# A minibinder against Helicobacter pylori ClpS

The starting design is a helical, 93-residue minibinder that sits against the N-terminal loop and one helix of ClpS, the ATP-dependent Clp protease adapter protein of Helicobacter pylori. All structures and outcomes here are computed, and none has been confirmed by experiment.

Target sequence: MKMYNIPTPTMAQVIMVDDPITTTEFVISALRDFFDKSLEEAKALTSSIHRDGEGVCGVYPYDIARHRAAWVRDKAKALEFPLKLLVEEIK

Starting design: MDPFEKLYLEIRKYYPEKDLHFKLTRNGKKYGLDYEEETKNVSEREKKMVAIFFIFFVAGNKEQAKDVAEDYLKEEPNSEIAKKLLKIYRKNQ

Here is the predicted structure of the unmutated complex.
């Protein structure tokens, strides 16, 4: 077989934006379930999001970043949380 | 090392198993391939070939995707999924 190089995917970051309605409990669970954070990482990042107004949840190939963000948005919407997530290309 | 294994390991640098599974399921569905059902009884090497095909195909490297399926068929002429991937290639020029 001819040797090929795998195309390098466009990478993106997922950014979670703080809001006064979405609960700390939901943010921690989302970070654990959809961004693979440990409990301690999720707690620390939740605090950082509150302090700074936003925080980076993770870096993934663009299509995966959009998928993970969309999943969290759907869960938040189901609970009537106005949680906002941004997906931004890294380049 | 097996060329399919080498390429698969490069893919896994960007896509942990669950992300790759999601990508293959979504891309398969888009092109008429039920990834889970159609790969449940194929060899691990065949599954890796399918992953490599779609990584090239969706990235716009369609000739490389075709070459992957064709090279697999040279070694495994009875692979129905490799034949199906070539049909997907032909229908989406």
């Amino acid at each position: 077989m001819k040797m090929y190089n795998i195309p390098t995917p466009t990478m993106a970051q997922v950014i979670m934006v703080d809001d006064p309605i979405t609960t700390t409990e939901f943010v921690i669970s989302a970070l654990r379930d959809f961004f693979d954070k440990s409990l301690e990482e999720a707690k620390a990042l939740t605090s950082s999001i509150h302090r700074d107004g936003e925080g980076v949840c993770g870096v993934y190939p663009y299509d995966i970043a959009r998928h993970r963000a969309a999943w969290v948005r759907d869960k938040a919407k189901a609970l009537e949380f106005p949680l906002k997530l941004l997906v931004e290309e890294i380049k | 090392m097996d060329p399919f294994e080498k390429l698969y390991l490069e893919i896994r640098k960007y896509y942990p198993e669950k992300d790759l599974h999601f990508k293959l399921t979504r891309n398969g569905k888009k092109y008429g391939l039920d990834y889970e059902e159609e790969t449940k009884n194929v060899s691990e090497r065949e599954k890796k070939m399918v992953a490599i095909f779609f990584i090239f195909f969706v990235a716009g490297n369609k000739e490389q995707a075709k070459d992957v399926a064709e090279d697999y068929l040279k070694e495994e002429p009875n692979s129905e999924i490799a034949k199906k991937l070539l049909k997907i290639y032909r229908k989406n020029q």

Binder helices 1, 4 and 5 hold the target's loop from Met1 to Pro9. Binder Tyr15 and helix 2 meet a second patch, made of target Asp36, Pro61 and the helical residues Asp63, Ile64, His67 and Arg68. Each mutant is made from, and compared with, the running best, initially the starting design.

## The N-terminal loop and its surroundings

I11W+Y15E+D71L is computed to be strongly unfavorable. Beforehand, binder Ile11 touches target Ile6, Tyr15 covers target Pro61 and Ile64, and Asp71 meets target Met1. The mutant has no reliable pose. Added bulk at 11 or a charge facing nonpolar residues at 15 could be responsible, but the effects cannot be separated.

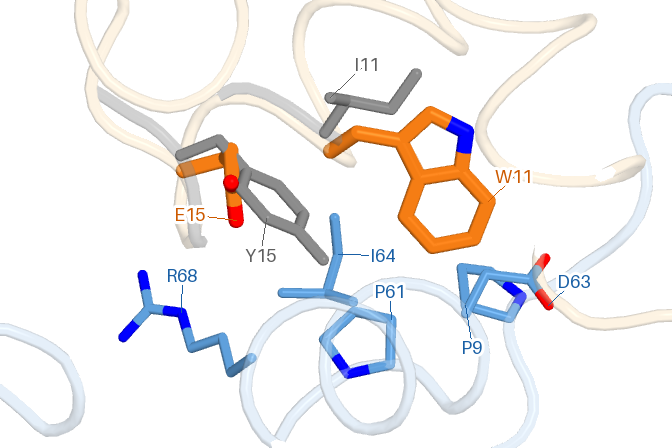
I11W and Y15E near target Pro61 and Ile64, with the old binder laid onto the new pose, old side chains gray, new ones orange and target residues blue. Each close-up shows one of several predicted models, with close polar atoms joined by dashes; only those that persist from model to model count as bonds in the text.

I11F alone is also computed to be strongly unfavorable. It replaces the helix 1 isoleucine lying against target Ile6, and the binder can no longer be placed with confidence. The site probably has little room for an aromatic ring.

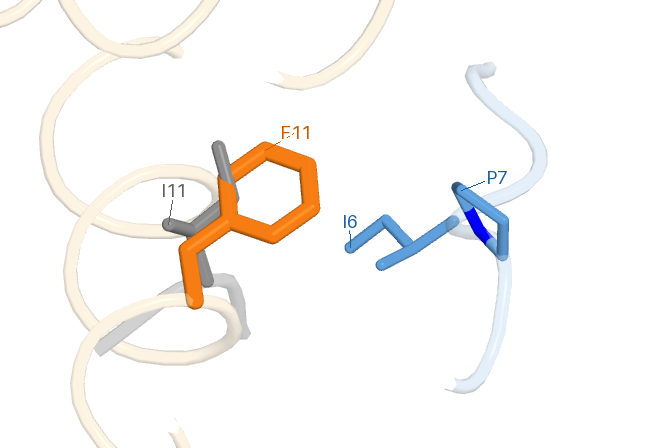
I11F beside target Ile6 and Pro7.

For K18N+Q64F, the computed effect is highly unfavorable. Asparagine removes the helix 2 charge that pairs with target Asp36, while phenylalanine replaces a helix 5 glutamine resting on target Tyr4. The resulting pose is too uncertain to show which substitution matters.

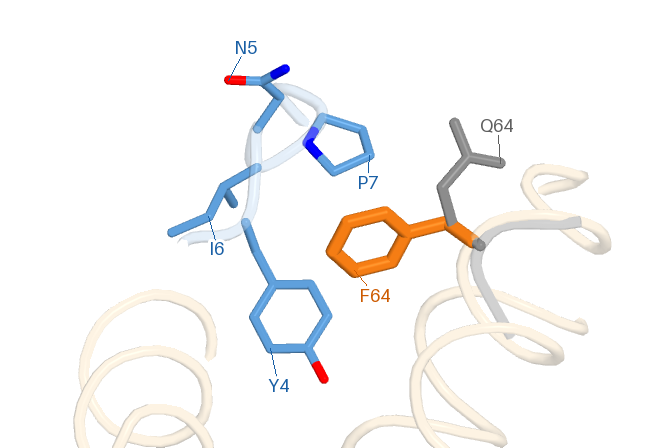
Q64F near target Tyr4 to Pro7, with the old binder laid onto the new pose.

F4M is computed to be slightly favorable and becomes the running best. The helix 1 phenylalanine leans on target Met1, whereas methionine only grazes it, and binder Tyr14 loses contact with target Thr8. These losses do not explain the gain.

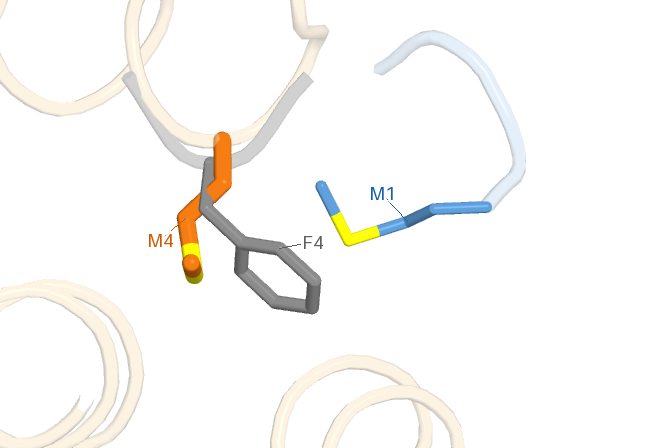
F4M beside target Met1.

## The target helix around His67

F22I+N61E is computed to be unfavorable. On binder helix 2, Phe22 rests on target His67; isoleucine keeps that contact and adds target Ile64 and Trp71. Binder loop position 61 only brushes target Pro7 either way. Other contacts shift, with binder Leu7 leaving target Ile6 and Ile55 leaving target Pro7, which may outweigh the additions.

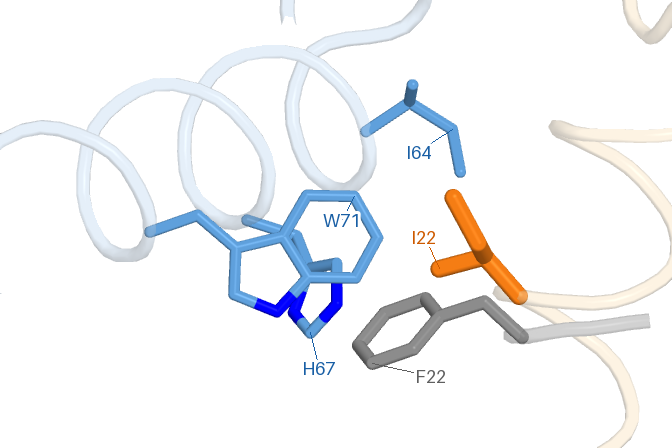
F22I with target Ile64, His67 and Trp71.

P16S+F22Y+V68A is computed to be favorable, and all three substitutions are carried forward. Tyr22 keeps a ring on target His67 and adds a hydroxyl capable of hydrogen bonding. Ser16, in a loop, newly skims target Arg68, Ala68 stays marginal to target Met1, and binder Tyr14 gains target Met11. Tyrosine plausibly suits a histidine neighbor, though its contribution is not isolated.

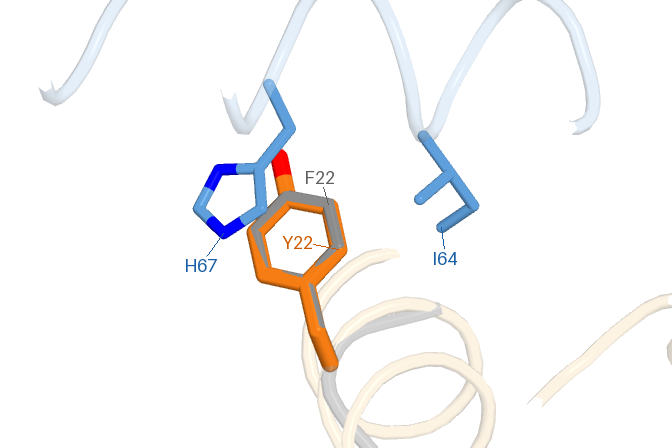
F22Y with target Ile64 and His67.

## Around target Tyr4, Ile6 and Pro7

I11L is computed to be neutral and is not kept. Leucine touches target Ile6 as isoleucine does, and binder Glu10 gains a hydrogen bond to that residue's backbone. Set beside I11F, this suggests that the site accepts branched aliphatic side chains of this size.

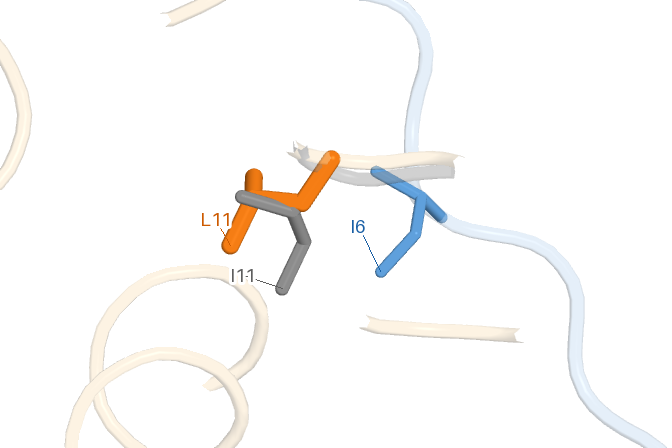
I11L beside target Ile6.

The mutant I11M+S16Q+F56Y is computed to be very unfavorable. Met11 hardly reaches target Ile6, and Gln16 only skims target Asp36 and Arg68. On helix 4, Phe56 spans target Tyr4 to Pro7; tyrosine gives up Tyr4 and Asn5 and hydrogen-bonds to the target's Met3 backbone. Binder Gln64 also leaves target Tyr4, and Asp67 loses its hydrogen bond there. The new hydroxyl may reposition the loop, although looser packing at 11 could also contribute.

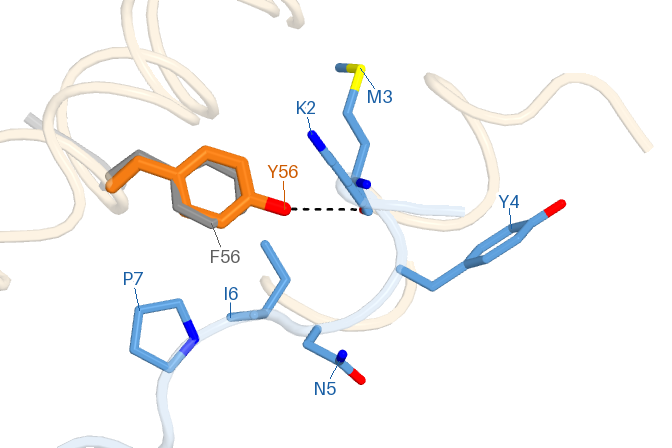
F56Y along target Lys2 to Pro7.

L7A+D67E, computed to be slightly favorable, becomes the running best. Ala7 retains leucine's contacts with target Tyr4 and Ile6, while Glu67 gives up aspartate's hydrogen bond to Tyr4 and scarcely reaches it. Binder Pro3 and Met4 now meet that tyrosine, Gln64 leaves it, and Ala59 leaves target Pro7. The smaller residue at 7 may let the target ring settle toward helix 1, but neither substitution is tested alone.

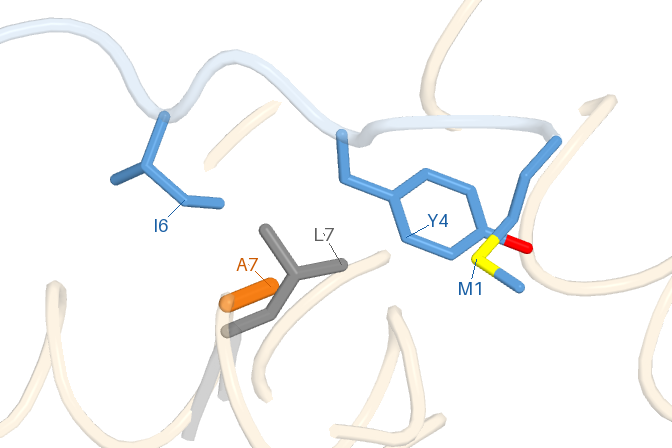
L7A with target Met1, Tyr4 and Ile6.

M4F+E10Q makes no appreciable computed difference, so the running best stands. Phenylalanine, like methionine, lies against target Tyr4, and glutamine preserves glutamate's contact with target Ile6. That contact apparently does not depend on a negative charge.

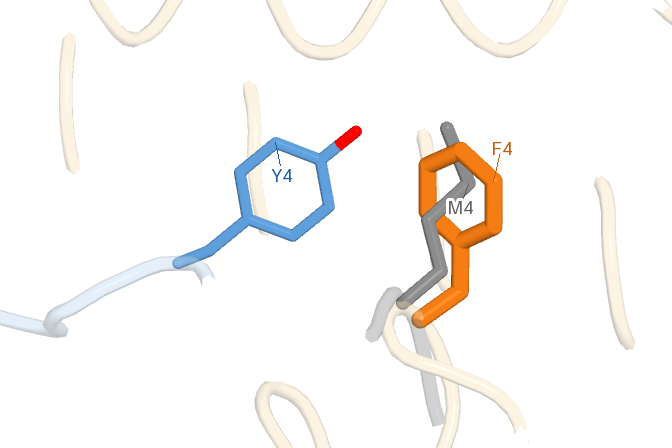
M4F beside target Tyr4.

I55V is computed to be slightly unfavorable. The helix 4 isoleucine sits against target Pro7, whereas valine, one carbon smaller, only grazes Pro7 and Ile6. Poorer nonpolar packing is a likely cause, though binder Lys18 also moves away from target Asp36 and Arg68.

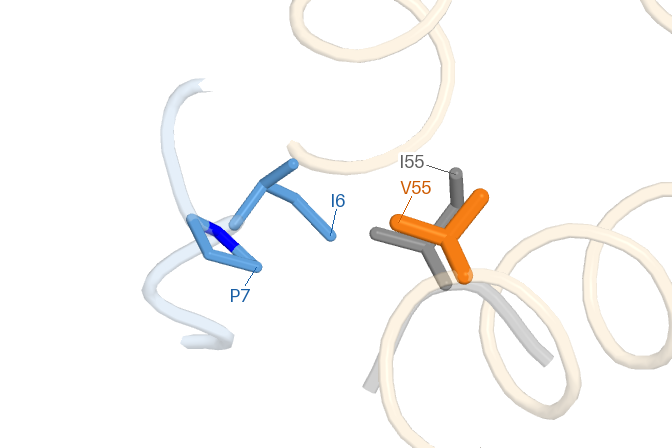
I55V near target Ile6 and Pro7.

The computed effect of M4F+V58A+D71N is neutral, and the mutant is set aside. Position 4 stays on target Tyr4, and position 58 has no consistent target contact either way. In the running best, binder Asp71 forms a salt bridge with target Lys2 and a hydrogen bond with Tyr4; uncharged asparagine keeps only the latter. Binder Lys18 also loses its bridge to target Asp36, so neither ion pair appears essential.

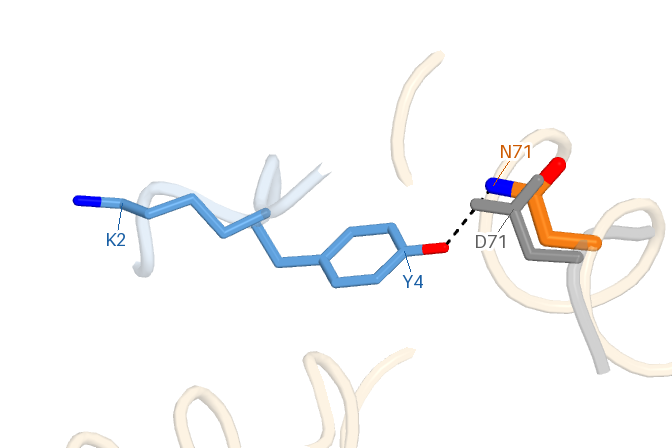
D71N with target Lys2 and Tyr4.

## Across the loop and the Pro61–Ile64 patch

M1W+Y15L is computed to be strongly unfavorable. The binder's first residue, previously just brushing target Met1, now contacts Met1 and Met3 and hydrogen-bonds to the Lys2 backbone. Leu15 still touches target Pro61 and Ile64. However, binder Met4 loses target Tyr4 and Tyr14 loses target Met11, so the new terminal contacts may displace more useful ones. Losing the ring at 15 may also matter.

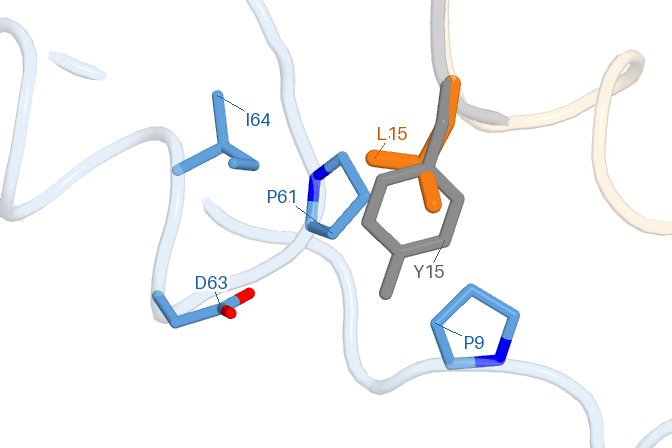
Y15L with target Pro9, Pro61, Asp63 and Ile64.

M4Y is computed to be about neutral and is not retained. The new tyrosine keeps methionine's contact with target Tyr4 and adds a hydrogen bond to it. Binder Ile52 joins that target ring while Ala7 leaves it, so gains and losses may cancel.

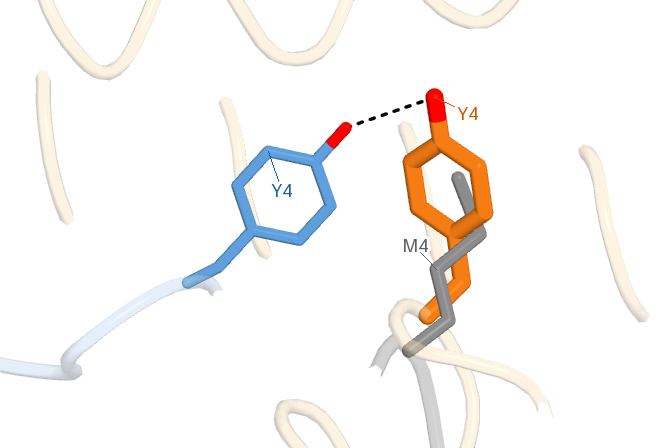
Binder M4Y beside target Tyr4.

A7L+K18W+D19F is computed to be highly unfavorable. Leucine returns to the site facing target Tyr4 and Ile6, and large aromatics replace the helix 2 residues that form salt bridges with target Asp36 and Arg68. No dependable pose emerges. A mismatch with this charged surface is plausible, but no single substitution can be blamed.

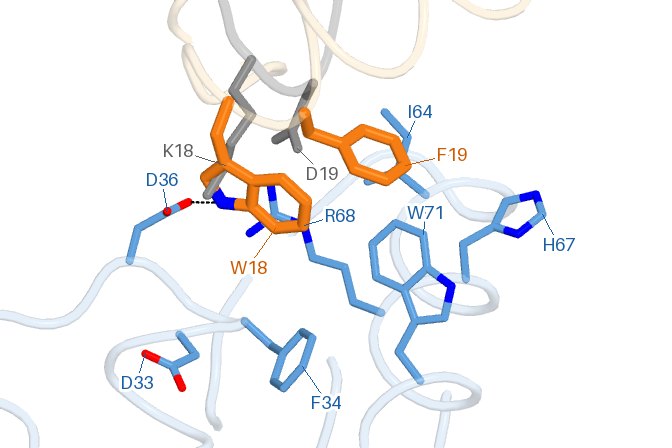
K18W and D19F near target Asp36, Ile64 and Arg68.

For Y14V+Y15F, the computed outcome is strongly unfavorable. Binder Tyr14, on helix 1, spans target Thr8, Pro9 and Met11, while valine reaches only Pro9. Phe15 keeps target Pro61 and Ile64, and binder Met4 loses target Tyr4. Reduced coverage at 14 is a reasonable explanation, though the missing hydroxyl at 15 cannot be excluded.

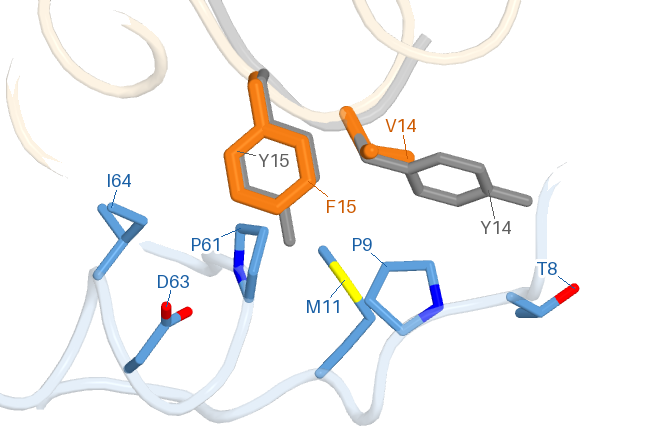
Y14V and Y15F with target Thr8, Pro9, Met11, Pro61 and Ile64.

## The whole interface

The overall best design carries F4M+L7A+P16S+F22Y+D67E+V68A. It is computed to be far more favorable than the start, and its interface is predicted with confidence.

Final design: MDPMEKAYLEIRKYYSEKDLHYKLTRNGKKYGLDYEEETKNVSEREKKMVAIFFIFFVAGNKEQAKEAAEDYLKEEPNSEIAKKLLKIYRKNQ

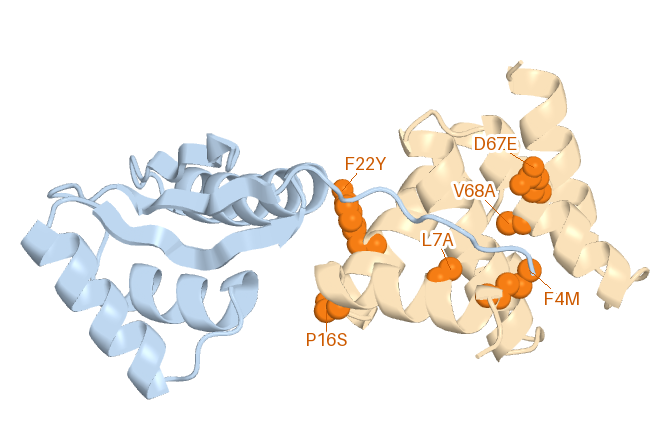
The final complex, with the target pale blue, the binder pale orange and side chains that differ from the start as orange spheres.

Along the target's N-terminal loop, the predictions favor closely fitted packing: binder isoleucine or leucine at 11 against Ile6, isoleucine at 55 against Pro7, phenylalanine at 56 along Tyr4 to Pro7, and tyrosine at 14 across Thr8, Pro9 and Met11. Around target Tyr4, they slightly prefer binder Ala7 together with Glu67, and accept methionine, phenylalanine or tyrosine at 4 and a hydrogen-bonding aspartate or asparagine at 71.

On the second patch, the favored design has tyrosine at 15 over target Pro61 and Ile64, tyrosine at 22 hydrogen-bonded to target His67, and binder Asp19 and Lys23 paired with target Arg68 and Asp63, respectively. The predictions argue directly against an aromatic ring at 11 and mildly against shortening 55. On the evidence of combined substitutions only, they also discourage replacing the tyrosines at 14 and 15, adding a hydroxyl at 56, or exchanging the charges at 18 and 19 for bulky aromatics.